# Designing a minibinder against a YugN-like protein

The target is a YugN-like family protein from Bacillales.

Target sequence: MKFEQFGIENKEMKFGLLETIMAHHRFVREGQWDYERAMYDMKYEKQSTGEVFYLRIPVYAIQGEIEDRQAVVRMLTPLLGKHYYPHGVEYDEEFPPEIVKDCERRLTALLETLEK

Starting binder sequence: SKKEKRKKEVDAFKKEALERFKPLIKKAEEKGGKLTEILFNFATEKFIGASINFKIKGDKAKELKKELNREKIEVEEKGEDAMISIEFSKELIN

This is the structural model for those sequences.
């Protein structure tokens, strides 16, 4: 599932600022990314089934390299996906309404911070 | 290890949240609500959250929200029905 309507796609900023903003909004960046790309995740787990979902915000470096606080990065369209062990994350399906609503709430709050 | 300590804190939070949700399930069911889902949210090393979600009549959702008299209750109406979401969170200290 893509969240194209929240105005996050194509936002540009220094990597150091993005790290601060995303941490404040409770996203996690894992340390296994290459020097050109990063992914910010928020993990959901359904208690009833143990199913795992990720709200993901990909970014890429347009100047400099990831991990350099002075690098300039561009944000991509946020994604909601379901994790399938061992196969990975699938994005093209229906998602629980409770998760979709929480994602929308969080992306709205994130956009408000990004536009300051 | 730090990883093992965090896992224990996560597991403890899950248990605490489930215990806190038991009386909410009873209260929602007394108003004709039906449990739809419990979600755990794992964001940063500092934040863990949980929500409990019910489908309930819209007027009963408003009654329940007033009776609980707390923050972090979201009500979304859809026709005569509503989804009520009640959230708990914990900031972990590293």
């Amino acid at each position: 599932m893509k969240f194209e309507q929240f105005g996050i796609e194509n936002k540009e900023m220094k990597f150091g600022l993005l790290e601060t903003i995303m941490a404040h909004h409770r996203f996690v960046r894992e340390g296994q990314w290459d020097y050109e790309r990063a992914m910010y995740d928020m993990k959901y787990e359904k208690q009833s089934t143990g199913e795992v979902f990720y709200l993901r915000i990909p970014v890429y470096a347009i100047q400099g390299e990831i991990e350099d606080r002075q690098a300039v990065v561009r944000m991509l369209t946020p994604l909601l996906g379901k994790h399938y062990y061992p196969h990975g994350v699938e994005y093209d399906e229906e998602f629980p309404p409770e998760i979709v609503k929480d994602c929308e709430r969080r992306l709205t709050a994130l956009l408000e911070t990004l536009e300051k | 290890s730090k990883k093992e300590k965090r896992k224990k804190e996560v597991d403890a939070f899950k248990k605490e949240a489930l215990e806190r949700f038991k009386p909410l399930i009873k209260k929602a069911e007394e108003k004709g609500g039906k449990l739809t889902e419990i979600l755990f949210n794992f964001a940063t090393e500092k934040f863990i959250g949980a929500s409990i979600n019910f489908k309930i009549k819209g007027d009963k959702a408003k009654e329940l929200k007033k009776e609980l008299n707390r923050e972090k209750i979201e009500v979304e109406e859809k026709g005569e029905d509503a989804m009520i979401s009640i959230e708990f969170s914990k900031e972990l200290i590293n």

All structures here are models, and every effect on binding is a prediction drawn from them, not a measurement.

## The first strand and its neighbours

The first variant, p.Asn41Ile, alters the binder's first strand, where Asn41 rests against target Tyr44. If tested, it should come out far ahead of the starting design.

Ile41 keeps the Tyr44 contact and also reaches target Met42. Elsewhere, binder Glu91 gains a salt bridge to target Arg26, and binder Phe42 loses touch with target Glu45. Isoleucine favors strands and can bury nonpolar surface against methionine and tyrosine, which probably explains the gain. The replacement is carried forward.

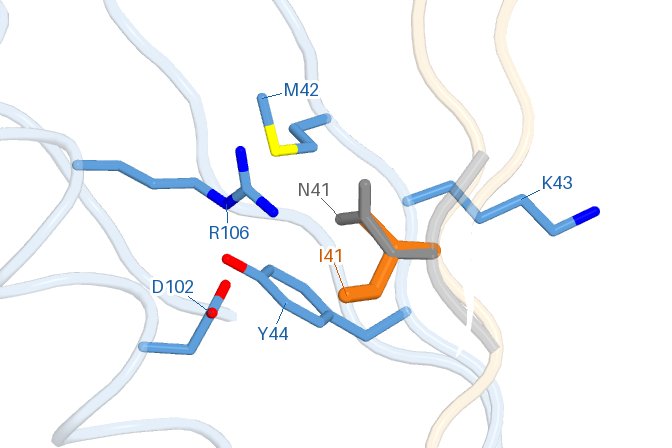
The p.Asn41Ile site with target Met42, Lys43 and Tyr44, showing the old side chain in gray, the new one in orange and target residues in blue. These views use one predicted model apiece and draw its polar contacts as dashes; a bond that most other predictions lack is treated as absent in the text.

In the loop after this strand, p.Ala43Leu replaces an alanine that touches target Arg26. Modelled in complex with the target, this variant is seemingly a stronger binder than the best design so far.

Leu43 contacts both Arg26 and Met42 of the target, although the Glu91 salt bridge disappears. The longer side chain plausibly extends the nonpolar patch begun by Ile41. Leu43 is kept, and the following variants build on p.Asn41Ile/p.Ala43Leu.

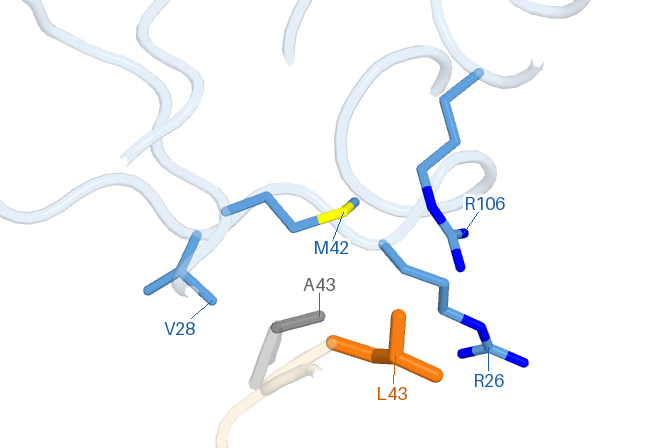
The p.Ala43Leu site with target Arg26, Val28 and Met42.

On the binder's second strand, p.Asn53Arg changes a residue lying against target Glu98. Against the target, it makes for a much worse predicted binder.

Arg53 still touches Glu98 and hydrogen-bonds to its backbone, and binder Glu87 pairs with target Arg105. However, binder Thr36 and Leu39 lose their contacts with Glu98, while binder Glu37 sits near that like charge and loses its hydrogen bond to the backbone of target Ser48. The bulky arginine appears to disturb its surroundings, so Asn53 stays.

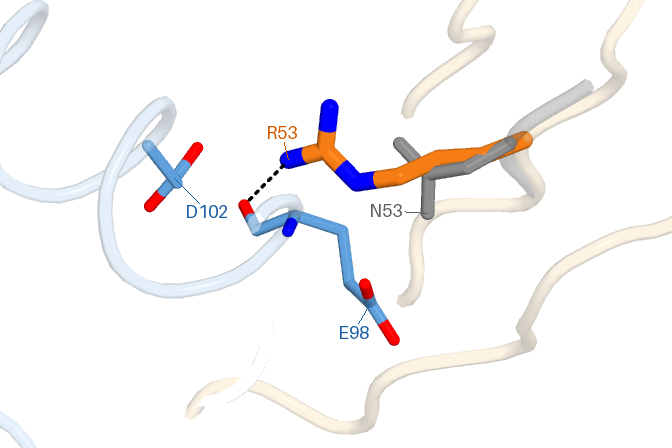
The p.Asn53Arg site with target Glu98 and Asp102.

The variant p.Ile38Gln returns to the first strand, where Ile38 lies against target Gln47 and pairs with it backbone to backbone. Modelling suggests that, upon this replacement, the binder loses much of its affinity.

No reliable bound arrangement emerges, so there are no new contacts to interpret. Glutamine has the same backbone groups, but a branched, nonpolar side chain may be needed to hold the strand in its pairing position. Ile38 is retained.

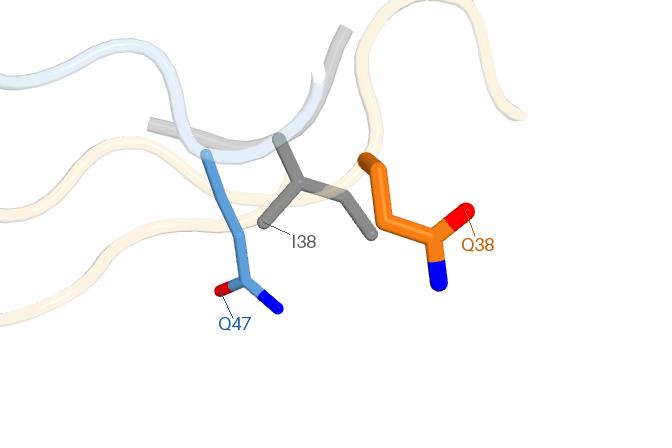
The p.Ile38Gln site with target Gln47.

## The loop beside target Arg26

With p.Leu43Ile, an isomer replaces the binder leucine that spans target Arg26 and Met42. Following this replacement, the modelled complex shows impaired binding.

Ile43 makes no lasting contact with the target, though neighbouring binder Thr44 now touches target Val28. Isoleucine branches closer to the backbone than leucine does, and that shape probably fits the site less well. Being nonpolar is evidently not enough, and leucine stays.

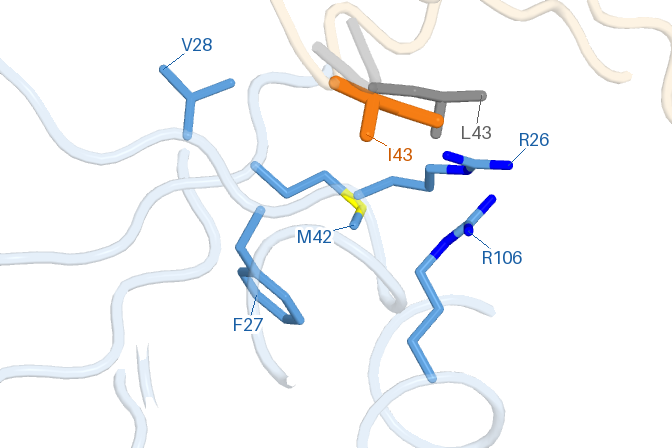
The p.Leu43Ile site with target Arg26, Val28 and Met42.

The variant p.Leu43Asp puts a negative charge in place of the same leucine, beside target Arg26 and Met42. Its predicted effect is a far looser hold on the target.

Asp43 touches Arg26 without forming a salt bridge, and the Met42 contact is gone. A bridge gained between binder Glu87 and target Arg105 does not compensate. Of the residues tried at position 43, only leucine reaches Met42, which likely explains its advantage, and burying a charge may cost aspartate still more. Leu43 remains.

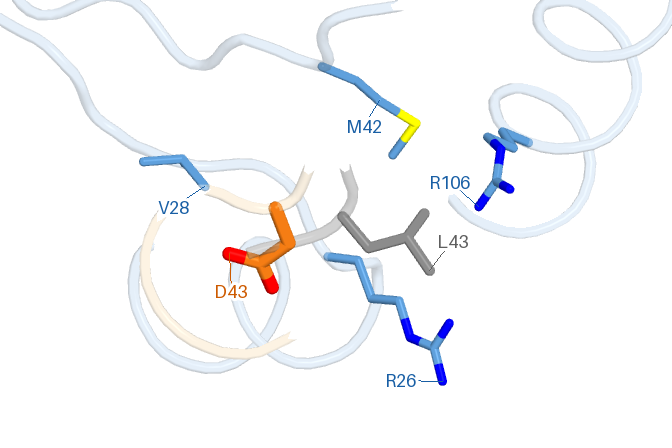
The p.Leu43Asp site with target Arg26, Val28 and Met42.

## Charged and polar contacts

On the binder's fourth strand, p.Glu87Lys reverses a charge. In the best design so far, Glu87 forms a salt bridge with target Arg106 but lies close to the negative target Asp102. If tested, the variant should fall behind that design.

Lys87 pairs with Asp102 but sits near the positive target Arg105, which gains a bridge to binder Glu74. Because this target helix presents both charges, the reversal seems to trade one repulsion for another while giving up Arg106. Glu87 is kept.

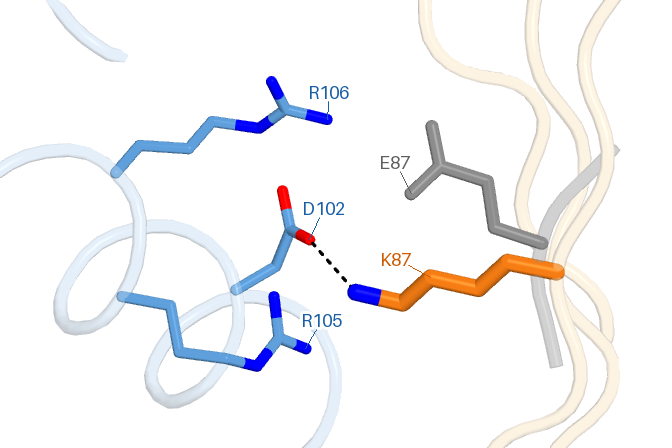
The p.Glu87Lys site with target Asp102, Arg105 and Arg106.

The replacement p.Glu37Thr shortens a well-connected residue on the first strand. Binder Glu37 forms a salt bridge with target Lys46, hydrogen-bonds to the side chain and backbone of target Ser48, and touches target Glu98. In the modelled complex, the variant appears to be a weaker binder.

Thr37 keeps only the Glu98 contact. Threonine suits a strand, but it presumably lacks the reach and charge to engage Lys46 and Ser48. Glu37 stays.

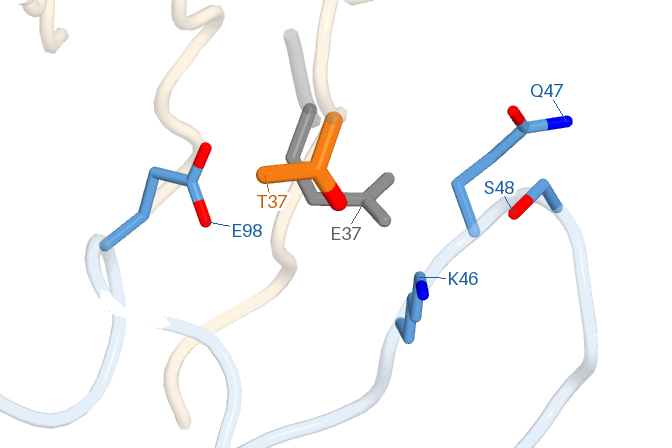
The p.Glu37Thr site with target Lys46, Ser48 and Glu98.

With p.Asn53Asp, the binder asparagine beside target Glu98 becomes an acid of almost the same size. This makes for a much worse binder in the prediction.

Asp53 still lies against Glu98, but binder Glu37 again loses its hydrogen bond to the backbone of target Ser48. Repulsion between the two acids is a plausible cause. Since arginine also fares badly, the position seems to prefer a compact, neutral side chain, and Asn53 is retained.

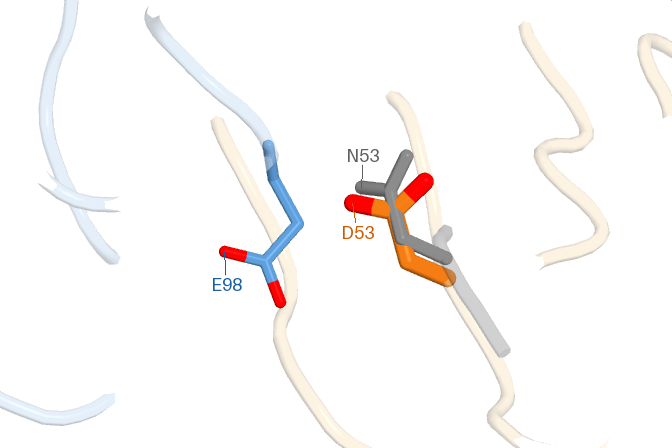
The p.Asn53Asp site with target Glu98.

## The first helix and the wider sheet

The variant p.Lys3Glu reverses a charge in the binder's first helix, where Lys3 has no persistent contact with the target. Modelling suggests that the binder retains about the same affinity.

Glu3 likewise stays clear of the target, as fits a position outside the interface. A salt bridge appears between binder Glu87 and target Arg105, with no evident benefit. The replacement is not adopted.

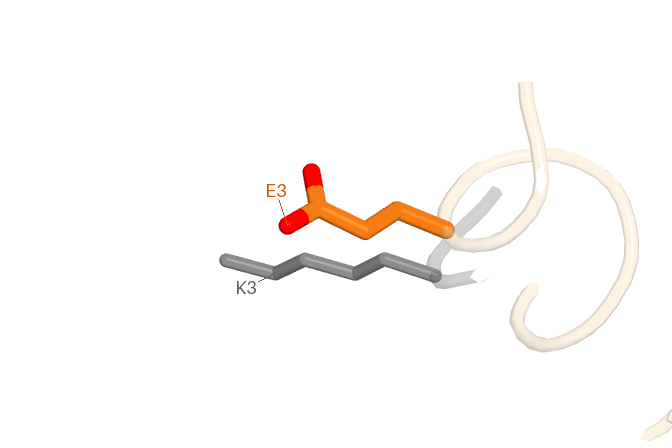
The p.Lys3Glu site, with no target residue near enough to be drawn.

On the second strand, p.Phe47Tyr adds a hydroxyl to a binder ring that rests against target Arg26. Following this replacement, the complex shows essentially unchanged predicted binding.

Tyr47 makes the same contact. Either aromatic ring can lie against an arginine, and the hydroxyl apparently finds no partner on the target. Phe47 stays.

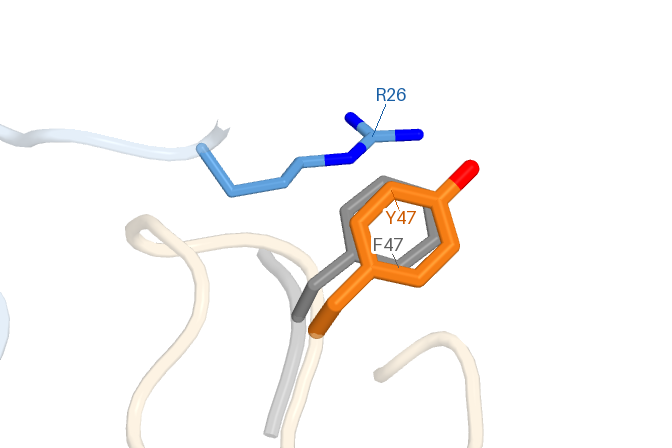
The p.Phe47Tyr site with target Arg26.

The next replacement is p.Ser85Tyr, on the fourth strand, where binder Ser85 only grazes target Arg105. The expected effect on the binder's hold is to loosen it.

Tyr85 does settle against Arg105, and binder Glu74 exchanges its close fit against that arginine for a salt bridge. Meanwhile, binder Met83 loses contact with target Glu98 and Lys101. The large ring may wedge the sheet away from the target helix, costing more than it adds. Ser85 is kept.

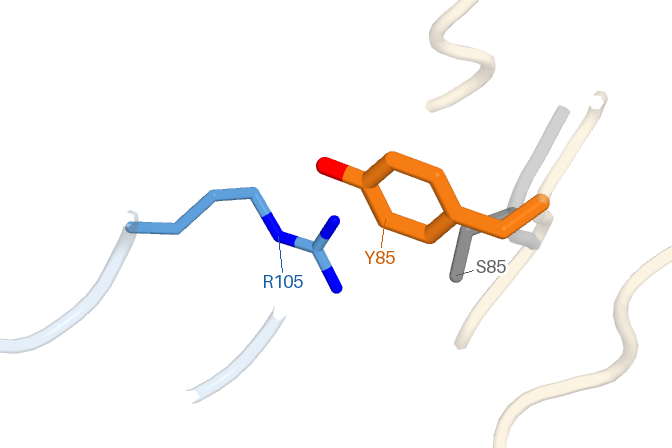
The p.Ser85Tyr site with target Arg105.

## The paired strands and the flanking helix

The variant p.Ile41Asn restores the original residue while keeping Leu43, removing the binder isoleucine that touches target Met42 and Tyr44. If tested, it should come out far behind the best design so far.

Asn41 contacts only Tyr44. This mirrors the first variant and supports the inference that nonpolar contact with Met42 matters, and that Leu43 cannot stand in for Ile41. The isoleucine remains.

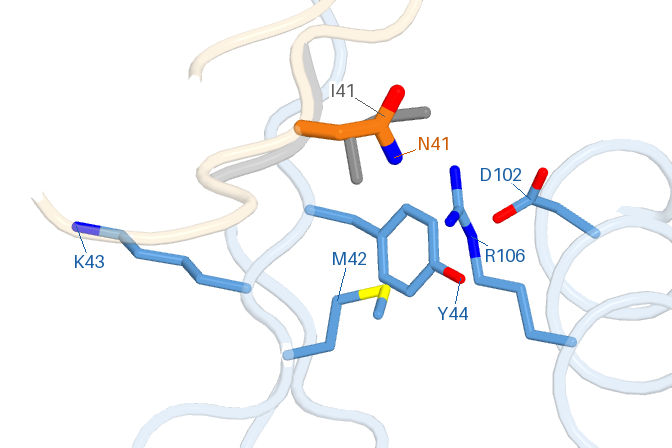
The p.Ile41Asn site with target Met42, Lys43 and Tyr44.

One position earlier, p.Phe40His replaces a binder residue whose backbone hydrogen-bonds to that of target Glu45 and whose ring lies against target Gln47. Modelled with the target, the variant is seemingly a weaker binder.

His40 preserves both interactions, so the contacts do not explain the decline. A smaller, more polar ring may simply fill the space less well. Phe40 is retained.

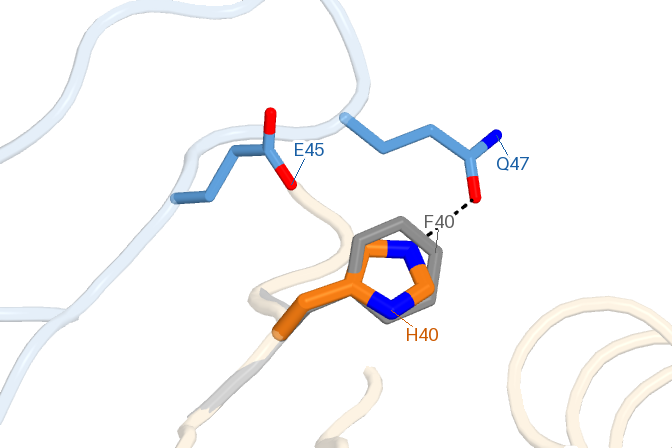
The p.Phe40His site with target Glu45 and Gln47.

With p.Phe40Gln, the same contact point for target Glu45 and Gln47 has no ring at all. Against the target, this is predicted to make a far worse binder.

The model gives no dependable placement for the binder. The order of phenylalanine, then histidine, then glutamine suggests that a large, nonpolar ring supports the paired strand, perhaps partly by stabilizing the binder's own fold. Phe40 stays.

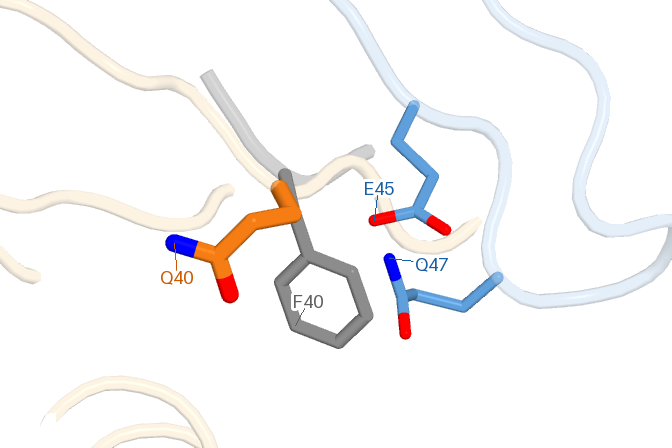
The p.Phe40Gln site with target Glu45 and Gln47.

On the binder's third strand, p.Glu74His replaces a glutamate that lies against target Arg105. Modelling suggests that, upon this replacement, the binder gains affinity.

His74 touches the same arginine, so the contacts alone leave the gain unexplained. A flat ring may sit better against the arginine's planar end group than a flexible acid does. The replacement is carried forward.

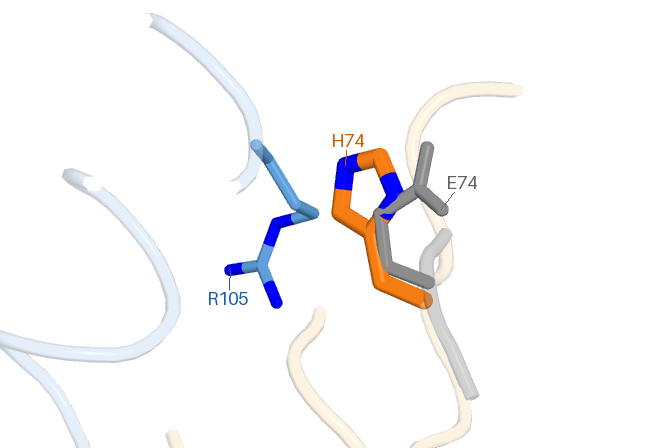
The p.Glu74His site with target Arg105.

## The resulting design

The best design overall is p.Asn41Ile/p.Ala43Leu/p.Glu74His. It is predicted to bind far better than the starting design, and its interface is modelled with confidence.

Final binder sequence: SKKEKRKKEVDAFKKEALERFKPLIKKAEEKGGKLTEILFIFLTEKFIGASINFKIKGDKAKELKKELNREKIHVEEKGEDAMISIEFSKELIN

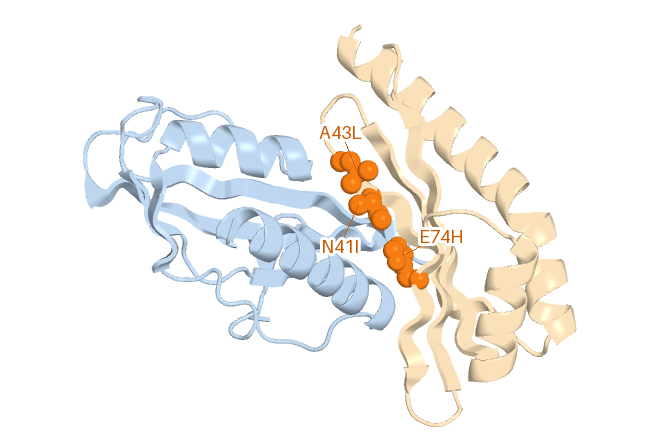
The whole final complex, with the target in pale blue, the binder in pale orange and the side chains that differ from the start as orange spheres.

## What the target wants from a binder

The predictions favor a binder strand that pairs with the target's backbone, with binder Ile38, Phe40 and Phe42 meeting target Gln47, Glu45 and Lys43, respectively. They favor a branched, nonpolar side chain at position 38 and a nonpolar ring at 40. Alongside, binder Ile41 and Leu43 cover target Met42 and reach Tyr44 and Arg26, with leucine's particular shape preferred in the loop. Either phenylalanine or tyrosine serves at binder position 47.

Around this core, the models favor the long, acidic binder Glu37 for target Lys46 and Ser48, the compact, neutral binder Asn53 beside target Glu98, and binder His74 against target Arg105. They disfavor polar replacements at binder positions 38, 40, 41 and 43, either charge at 53, a bulky ring at 85 and lysine at 87. Throughout, a new contact is a poor guide to predicted binding unless the contacts around it survive.